# Nanobody mutations against a Luteibacter universal stress protein

Target, a universal stress protein from Luteibacter: MFHHLLVATGSHPRSFRAVCAGLRLAWCTGIPVTILFVVDVSPSGGPASQGSSRDAIAAGERLFARARRIAASLRIGCTCRYGFGSDADSVIAEAMATQDCDLLVLPPPPITKPAAREAGCDV

Starting nanobody, numbered sequentially along the chain: EVKLVESGGGLVQPGGSLRLSCAASGSTSDIDEMGWYRQTPGKQRDLVADILDDGFAIYGDSVKGRFTISRDNTKNTVYLQMNSLKPEDTAVYYCYGYTDDGDEYWGQGTQVTVSS

The structures and binding changes below are computed for each variant, not measured.

1. E33→Y + Y98→R is computed to be unfavorable. In the starting binder, E33 of CDR1 lies against target F16 and forms a salt bridge with target R66, while Y98 of CDR3 rests on that same arginine. The mutations remove an acid and add a positive charge beside R66, which plausibly turns attraction into repulsion. The variant has no reliable modelled pose, and neither mutation can be blamed separately.

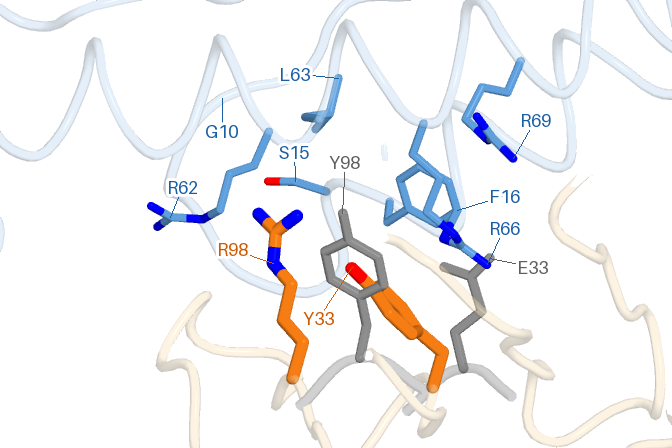
E33→Y + Y98→R near target F16, R66 and R69, with old side chains in gray, new ones in orange and target residues in blue. Only one of the repeated predictions is pictured each time, with dashes for its possible hydrogen bonds; the description keeps to bonds found in a majority of the models.

2. D50→Q + L52→N, both in CDR2, is predicted to stabilize the complex. Binder D50 has no consistent partner, and Q50 only grazes target C20, R24 and I70. Position 52 moves from target C20 to R24 as the whole binder shifts. Binder E33 gives up its salt bridge with R66 for one with R24 and now touches C20, and binder I58 also reaches R24. The gain may come from this regrouping around R24 more than from either new side chain. Both mutations are carried forward.

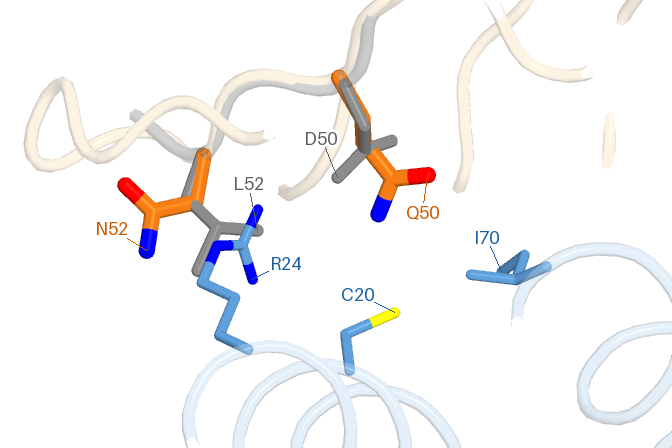
D50→Q + L52→N near target C20, R24 and I70, with the earlier binder superimposed on the new pose.

3. For Y98→S + E104→T, the predicted effect is strongly negative. In the best design so far, Y98 sits against target F16 and R66 and hydrogen bonds to R69, while E104, also in CDR3, forms salt bridges with both arginines. The model cannot place the variant with confidence. Shortening both side chains and removing the charge probably leaves too little holding CDR3 to this helix.

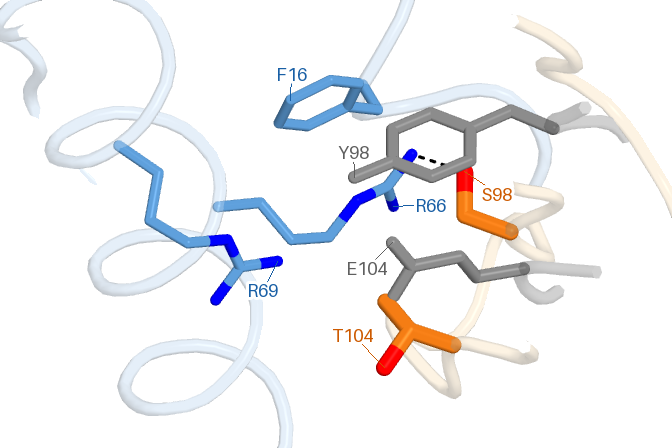
Y98→S + E104→T beside target F16, R66 and R69.

4. D32→N + N52→T comes out as unfavorable in the prediction. Binder D32 in CDR1 pairs with target R17, and binder N52 leans on target R24. Asparagine keeps the shape of aspartate but cannot make a salt bridge, and threonine branches closer to the backbone than asparagine does. Either could matter, and there is no dependable pose to help distinguish them.

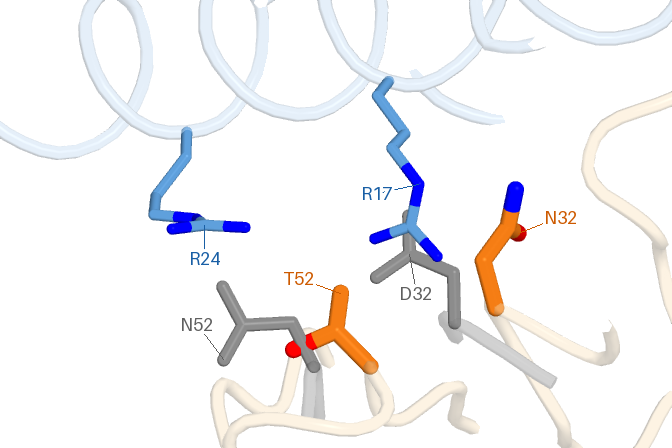
D32→N + N52→T with target R17 and R24.

5. F56→E + I58→E is predicted to destabilize the complex severely. In CDR2, F56 covers target R24 and C28 and hydrogen bonds to R24 through its backbone, while I58 nestles against target R24, W27 and L74. No convincing bound arrangement emerges for the variant. Acids might look attractive next to an arginine, but this patch is largely nonpolar, and burying carboxylates here likely costs more than charge pairing repays.

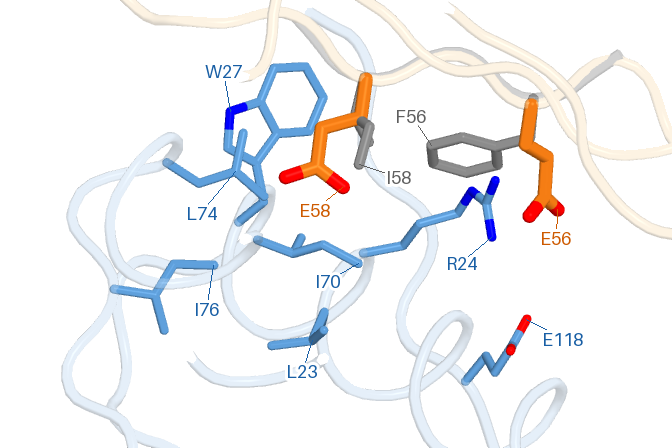
F56→E + I58→E near target R24, W27 and L74, with the variant superimposed on the earlier design's pose.

6. With I58→Q + E104→S, the computed effect is again strongly negative. A polar amide replaces the binder's hydrophobic contact with target R24, W27 and L74, and serine removes the acid facing target R66 and R69. The variant's placement is uncertain, but weakening two separate parts of the interface at once would account for the result.

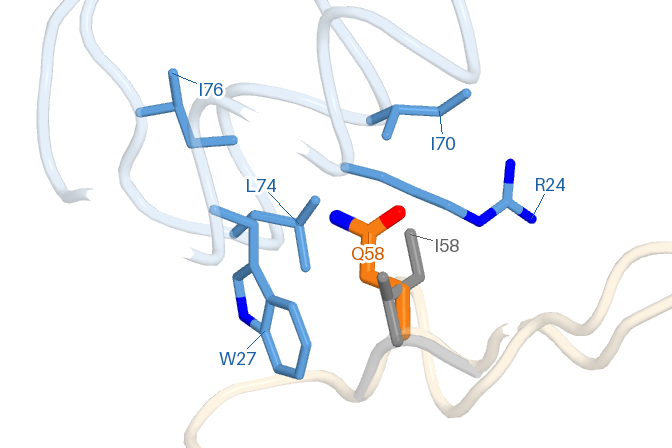
I58→Q among target R24, W27, I70 and L74, with the variant superimposed on the earlier design's pose.

7. A57→R + Y98→F has a negative predicted effect. Binder A57 in CDR2 only brushes target W27, and arginine adds bulk and positive charge near an already basic surface. Phenylalanine keeps the ring that Y98 lays on target F16 and R66 but lacks the hydroxyl for a hydrogen bond to R69. With no trustworthy pose and two simultaneous mutations, the cause stays open.

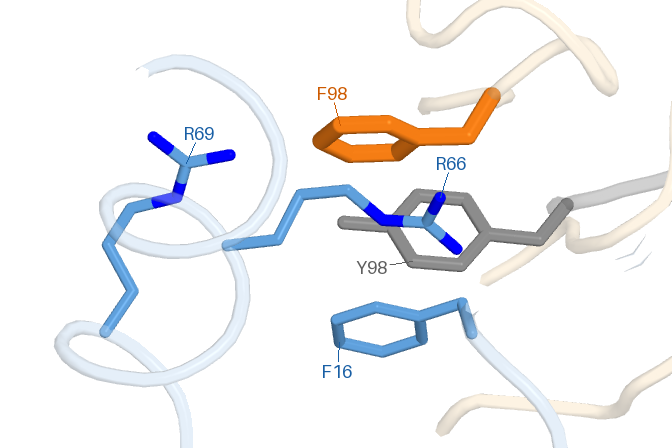
Y98→F beside target F16, R66 and R69.

8. E104→S on its own is computed to be unfavorable. Serine retains a hydrogen bond to target R66, but the salt bridges with R66 and R69 disappear, as does the hydrogen bond from binder framework residue Y37 to R69. A short neutral group seems a poor substitute for an acid here. The penalty is smaller than in round 6, which suggests that I58→Q carries a cost of its own.

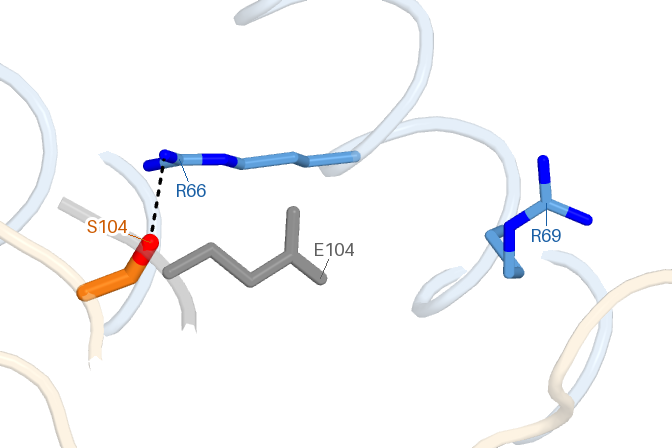
E104→S facing target R66 and R69.

9. G102→A leaves predicted binding essentially unchanged. This CDR3 position keeps its backbone hydrogen bond to target R66, and the added methyl group meets target F16. Binder D100 also picks up a backbone hydrogen bond with F16. There appears to be room for alanine, but the extra contacts bring no clear benefit, so glycine stays.

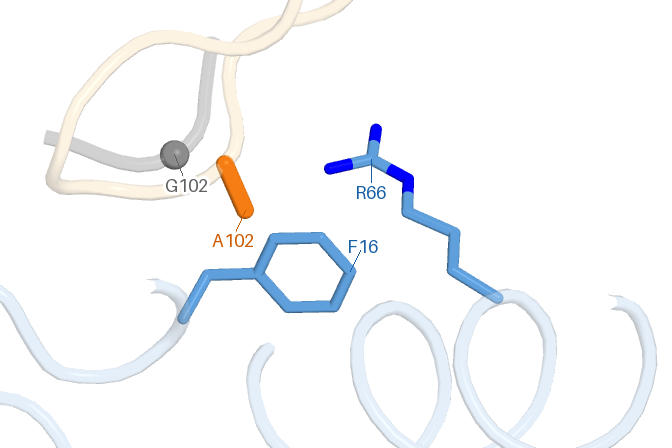
G102→A next to target F16 and R66.

10. I58→M + D100→E is computed to be favorable. Binder M58 touches the same target residues as isoleucine: R24, W27 and L74. In CDR3, D100 has salt bridges with target R14 and R17 and a backbone hydrogen bond with R14. E100 keeps the R14 salt bridge, lies along both arginines, and bonds backbone to backbone with target S15, F16 and R17. Binder D101 gains a hydrogen bond to the R14 backbone. The longer acid may let the loop settle against the start of the helix, though methionine could contribute too. The pair joins the best design so far.

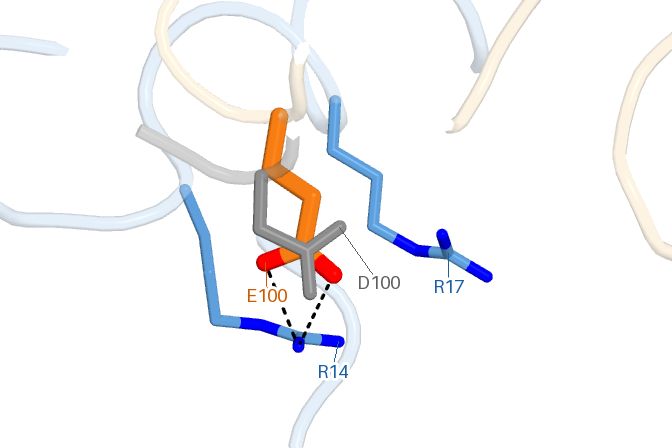
D100→E with target R14 and R17.

11. Y98→W + T99→S is predicted to destabilize the complex. Binder W98 still touches target F16 but loses tyrosine's contact with R66 and its hydrogen bond to R69. The light contact between binder T99 and F16 also goes. Next door, E100 loses its backbone bonds with target S15, F16 and R17, so the larger ring, the smaller neighbor or both may be unseating the loop.

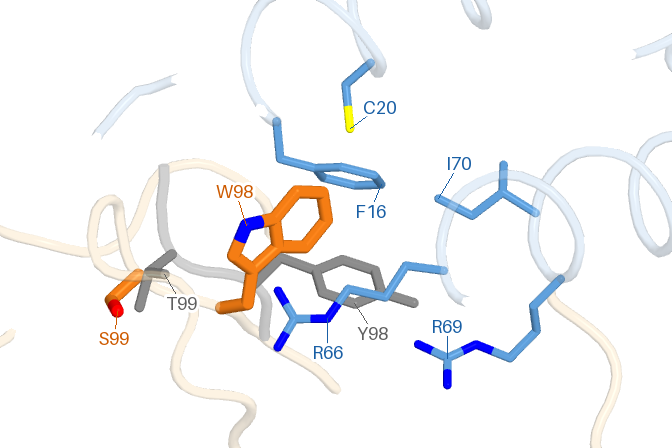
Y98→W + T99→S near target F16, C20, R66 and R69.

12. The prediction for N52→F + E100→D is strongly unfavorable. Binder F52 sits on target C20 instead of R24, and D100 retains only the salt bridge with target R14, without glutamate's backbone bonds. The binder shifts: D32 leaves target R17, E33 leaves C20, both pair with target R66, and framework L47 meets target S73. These new contacts apparently do not make up for the lost ones.

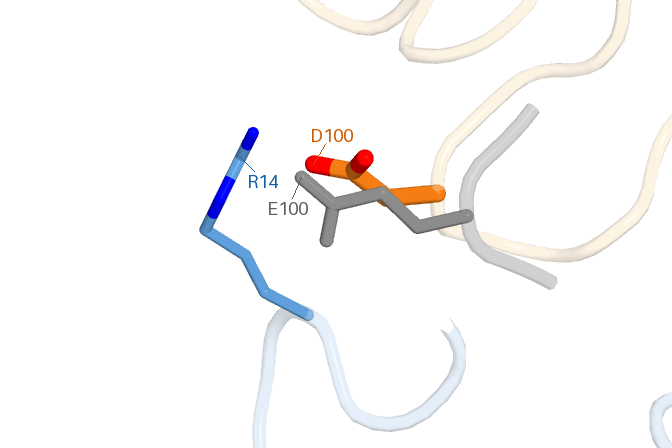
E100→D beside target R14, with the earlier binder superimposed on the new pose.

13. Y98→N has a positive predicted effect. Asparagine keeps the contact with target F16 while giving up those with R66 and R69, and binder Y96, at the base of CDR3, now hydrogen bonds to R69. A compact polar residue may leave its neighbors room to settle, although the contacts do not fully explain the gain. An aromatic ring is evidently not required in this background. Serine in round 3 came with the loss of E104, so it is not a clean test of small size. N98 is kept.

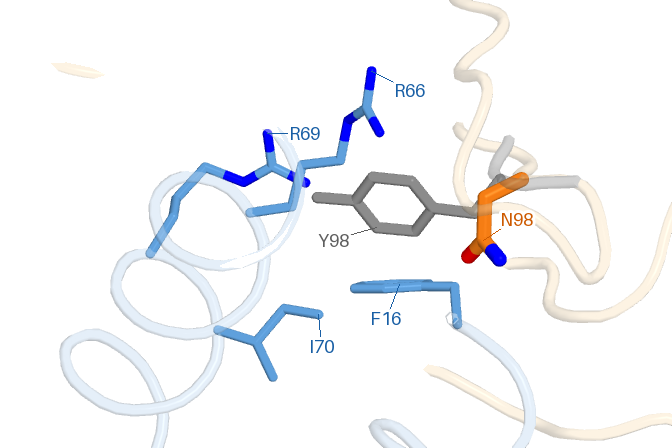
Y98→N near target F16, R66, R69 and I70.

14. Q50→P + Y59→N is computed to be highly unfavorable. Binder P50 contacts target I70 and L74 more closely than glutamine does, and N59 preserves tyrosine's contact and backbone hydrogen bond with target W27. The pose moves, however. Binder D32 and E33 abandon target R17 and R24 for R66, much as they turn to R66 in round 12. Proline may distort the strand leading into CDR2, but the loss of the Y59 ring could also matter.

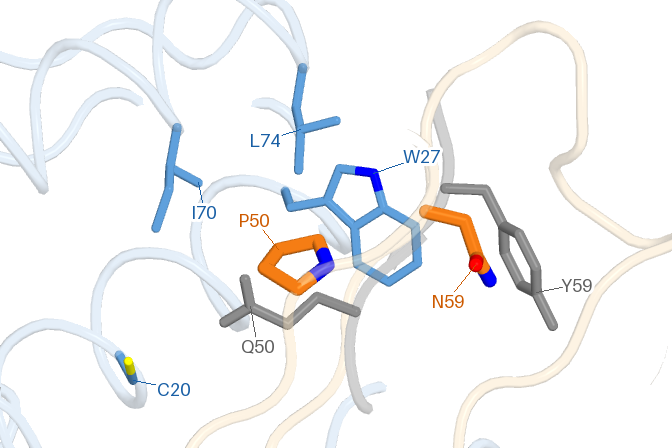
Q50→P + Y59→N near target C20, W27, I70 and L74.

15. N52→F alone is predicted to destabilize the complex substantially. The side chain again trades target R24 for C20, and the binder shifts. Binder E33 loses its salt bridge with R24, F56 loses its backbone bond to R24, and N98 moves from target F16 to R66. This mutation could therefore account for much of round 12. The starting leucine also sits on C20, suggesting that bulky hydrophobes here draw the binder away from the arrangement around R24.

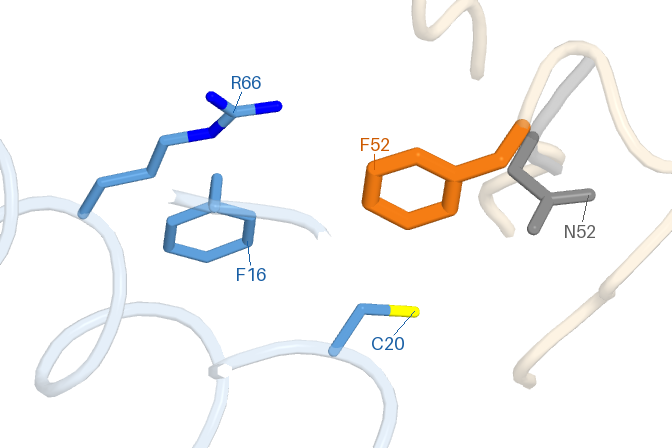
N52→F with target F16, C20 and R66, with the earlier binder superimposed on the new pose.

16. For Y96→P, the predicted effect is negative. Proline makes no lasting target contact, and target R69 loses its hydrogen bonds from both Y96 and Y37 of the binder. Binder N98 also comes off target F16, and E100 no longer rests against target R14. New salt bridges, from binder D32 to target R14 and binder D103 to target R62, do not compensate. Proline probably disturbs the base of CDR3 as well as removing a hydrogen bonding group.

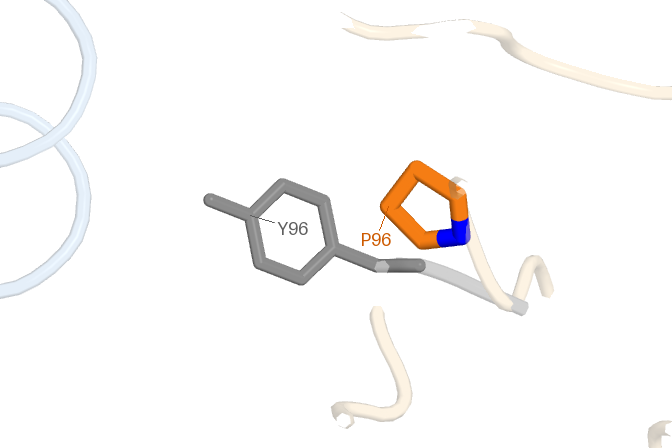
Y96→P, with the earlier binder superimposed on the new pose and no target residue close enough to draw.

17. D54→N is computed to be about neutral. Binder D54 in CDR2 has no regular contact with the target, and asparagine only skims target R117 and E118. A charge at the rim with no partner probably contributes little. The mutation is not retained.

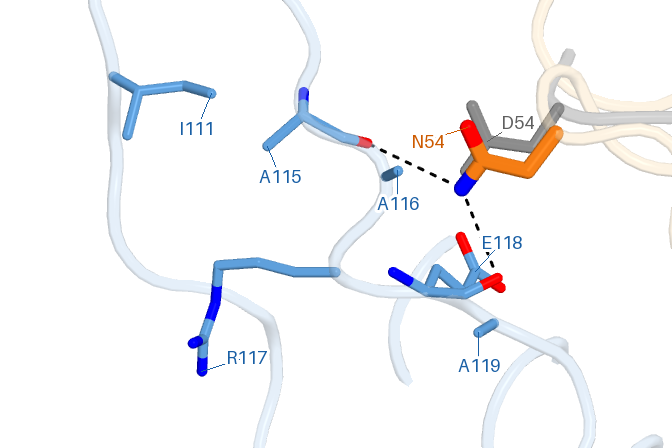
D54→N near target R117 and E118.

18. D53→E makes no appreciable difference to predicted binding. Either acid at this CDR2 position forms a salt bridge with target R17. Glutamate also reaches target I111, and binder framework residue D61 comes to rest against target R75, without a clear gain. The salt bridge seems to tolerate either length, and D53 stays.

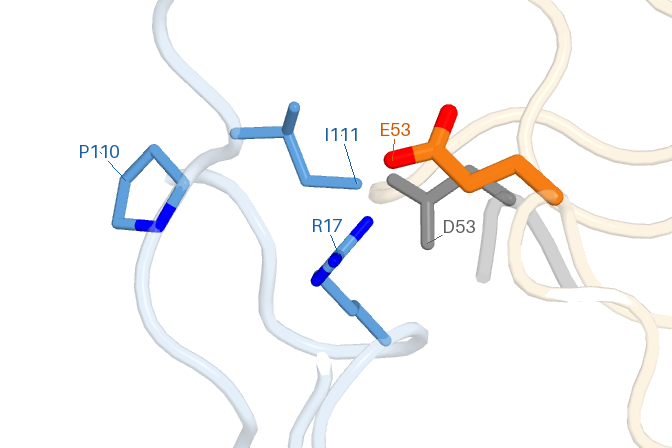
D53→E beside target R17, P110 and I111.

The best design overall comes from round 13 and carries D50→Q + L52→N + I58→M + Y98→N + D100→E. It is predicted to bind far better than the starting nanobody, with a confidently modelled interface.

Its sequence: EVKLVESGGGLVQPGGSLRLSCAASGSTSDIDEMGWYRQTPGKQRDLVAQINDDGFAMYGDSVKGRFTISRDNTKNTVYLQMNSLKPEDTAVYYCYGNTEDGDEYWGQGTQVTVSS

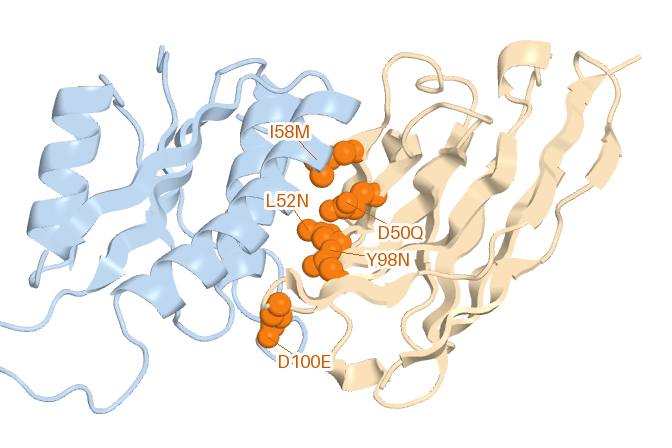
The whole final complex, with the target in pale blue, the binder in pale orange and side chains that differ from the start as orange spheres.

The predictions favor a binder that meets this target's arginines with well-placed acids. Binder D32, D53 and E100 gather around target R17, with E100 also pairing with R14 and bonding through its backbone to S15, F16 and R17. Binder E33 pairs with target R24. Binder E104 serves target R66 and R69, supported by hydrogen bonds from Y37 and Y96 to R69. Of these acids, only E104 has its charge removed in isolation, and that is predicted to hurt.

The target's nonpolar patch calls for hydrophobic side chains. Binder F56 covers R24, methionine or isoleucine at 58 fits against R24, W27 and L74, Y59 lies on W27, and framework L47 covers I70 and L74. At binder positions 52 and 98, the predictions favor compact, polar asparagine, against target R24 and F16 respectively.

They argue against phenylalanine at 52, proline at 96 and serine at 104. With less certainty, because the mutations come in pairs, they also disfavor acids or amides in the hydrophobic patch, added arginines and proline at 50. Extra contacts alone are a poor guide, since several variants gain some while losing their hold around target R17, R24 or R69.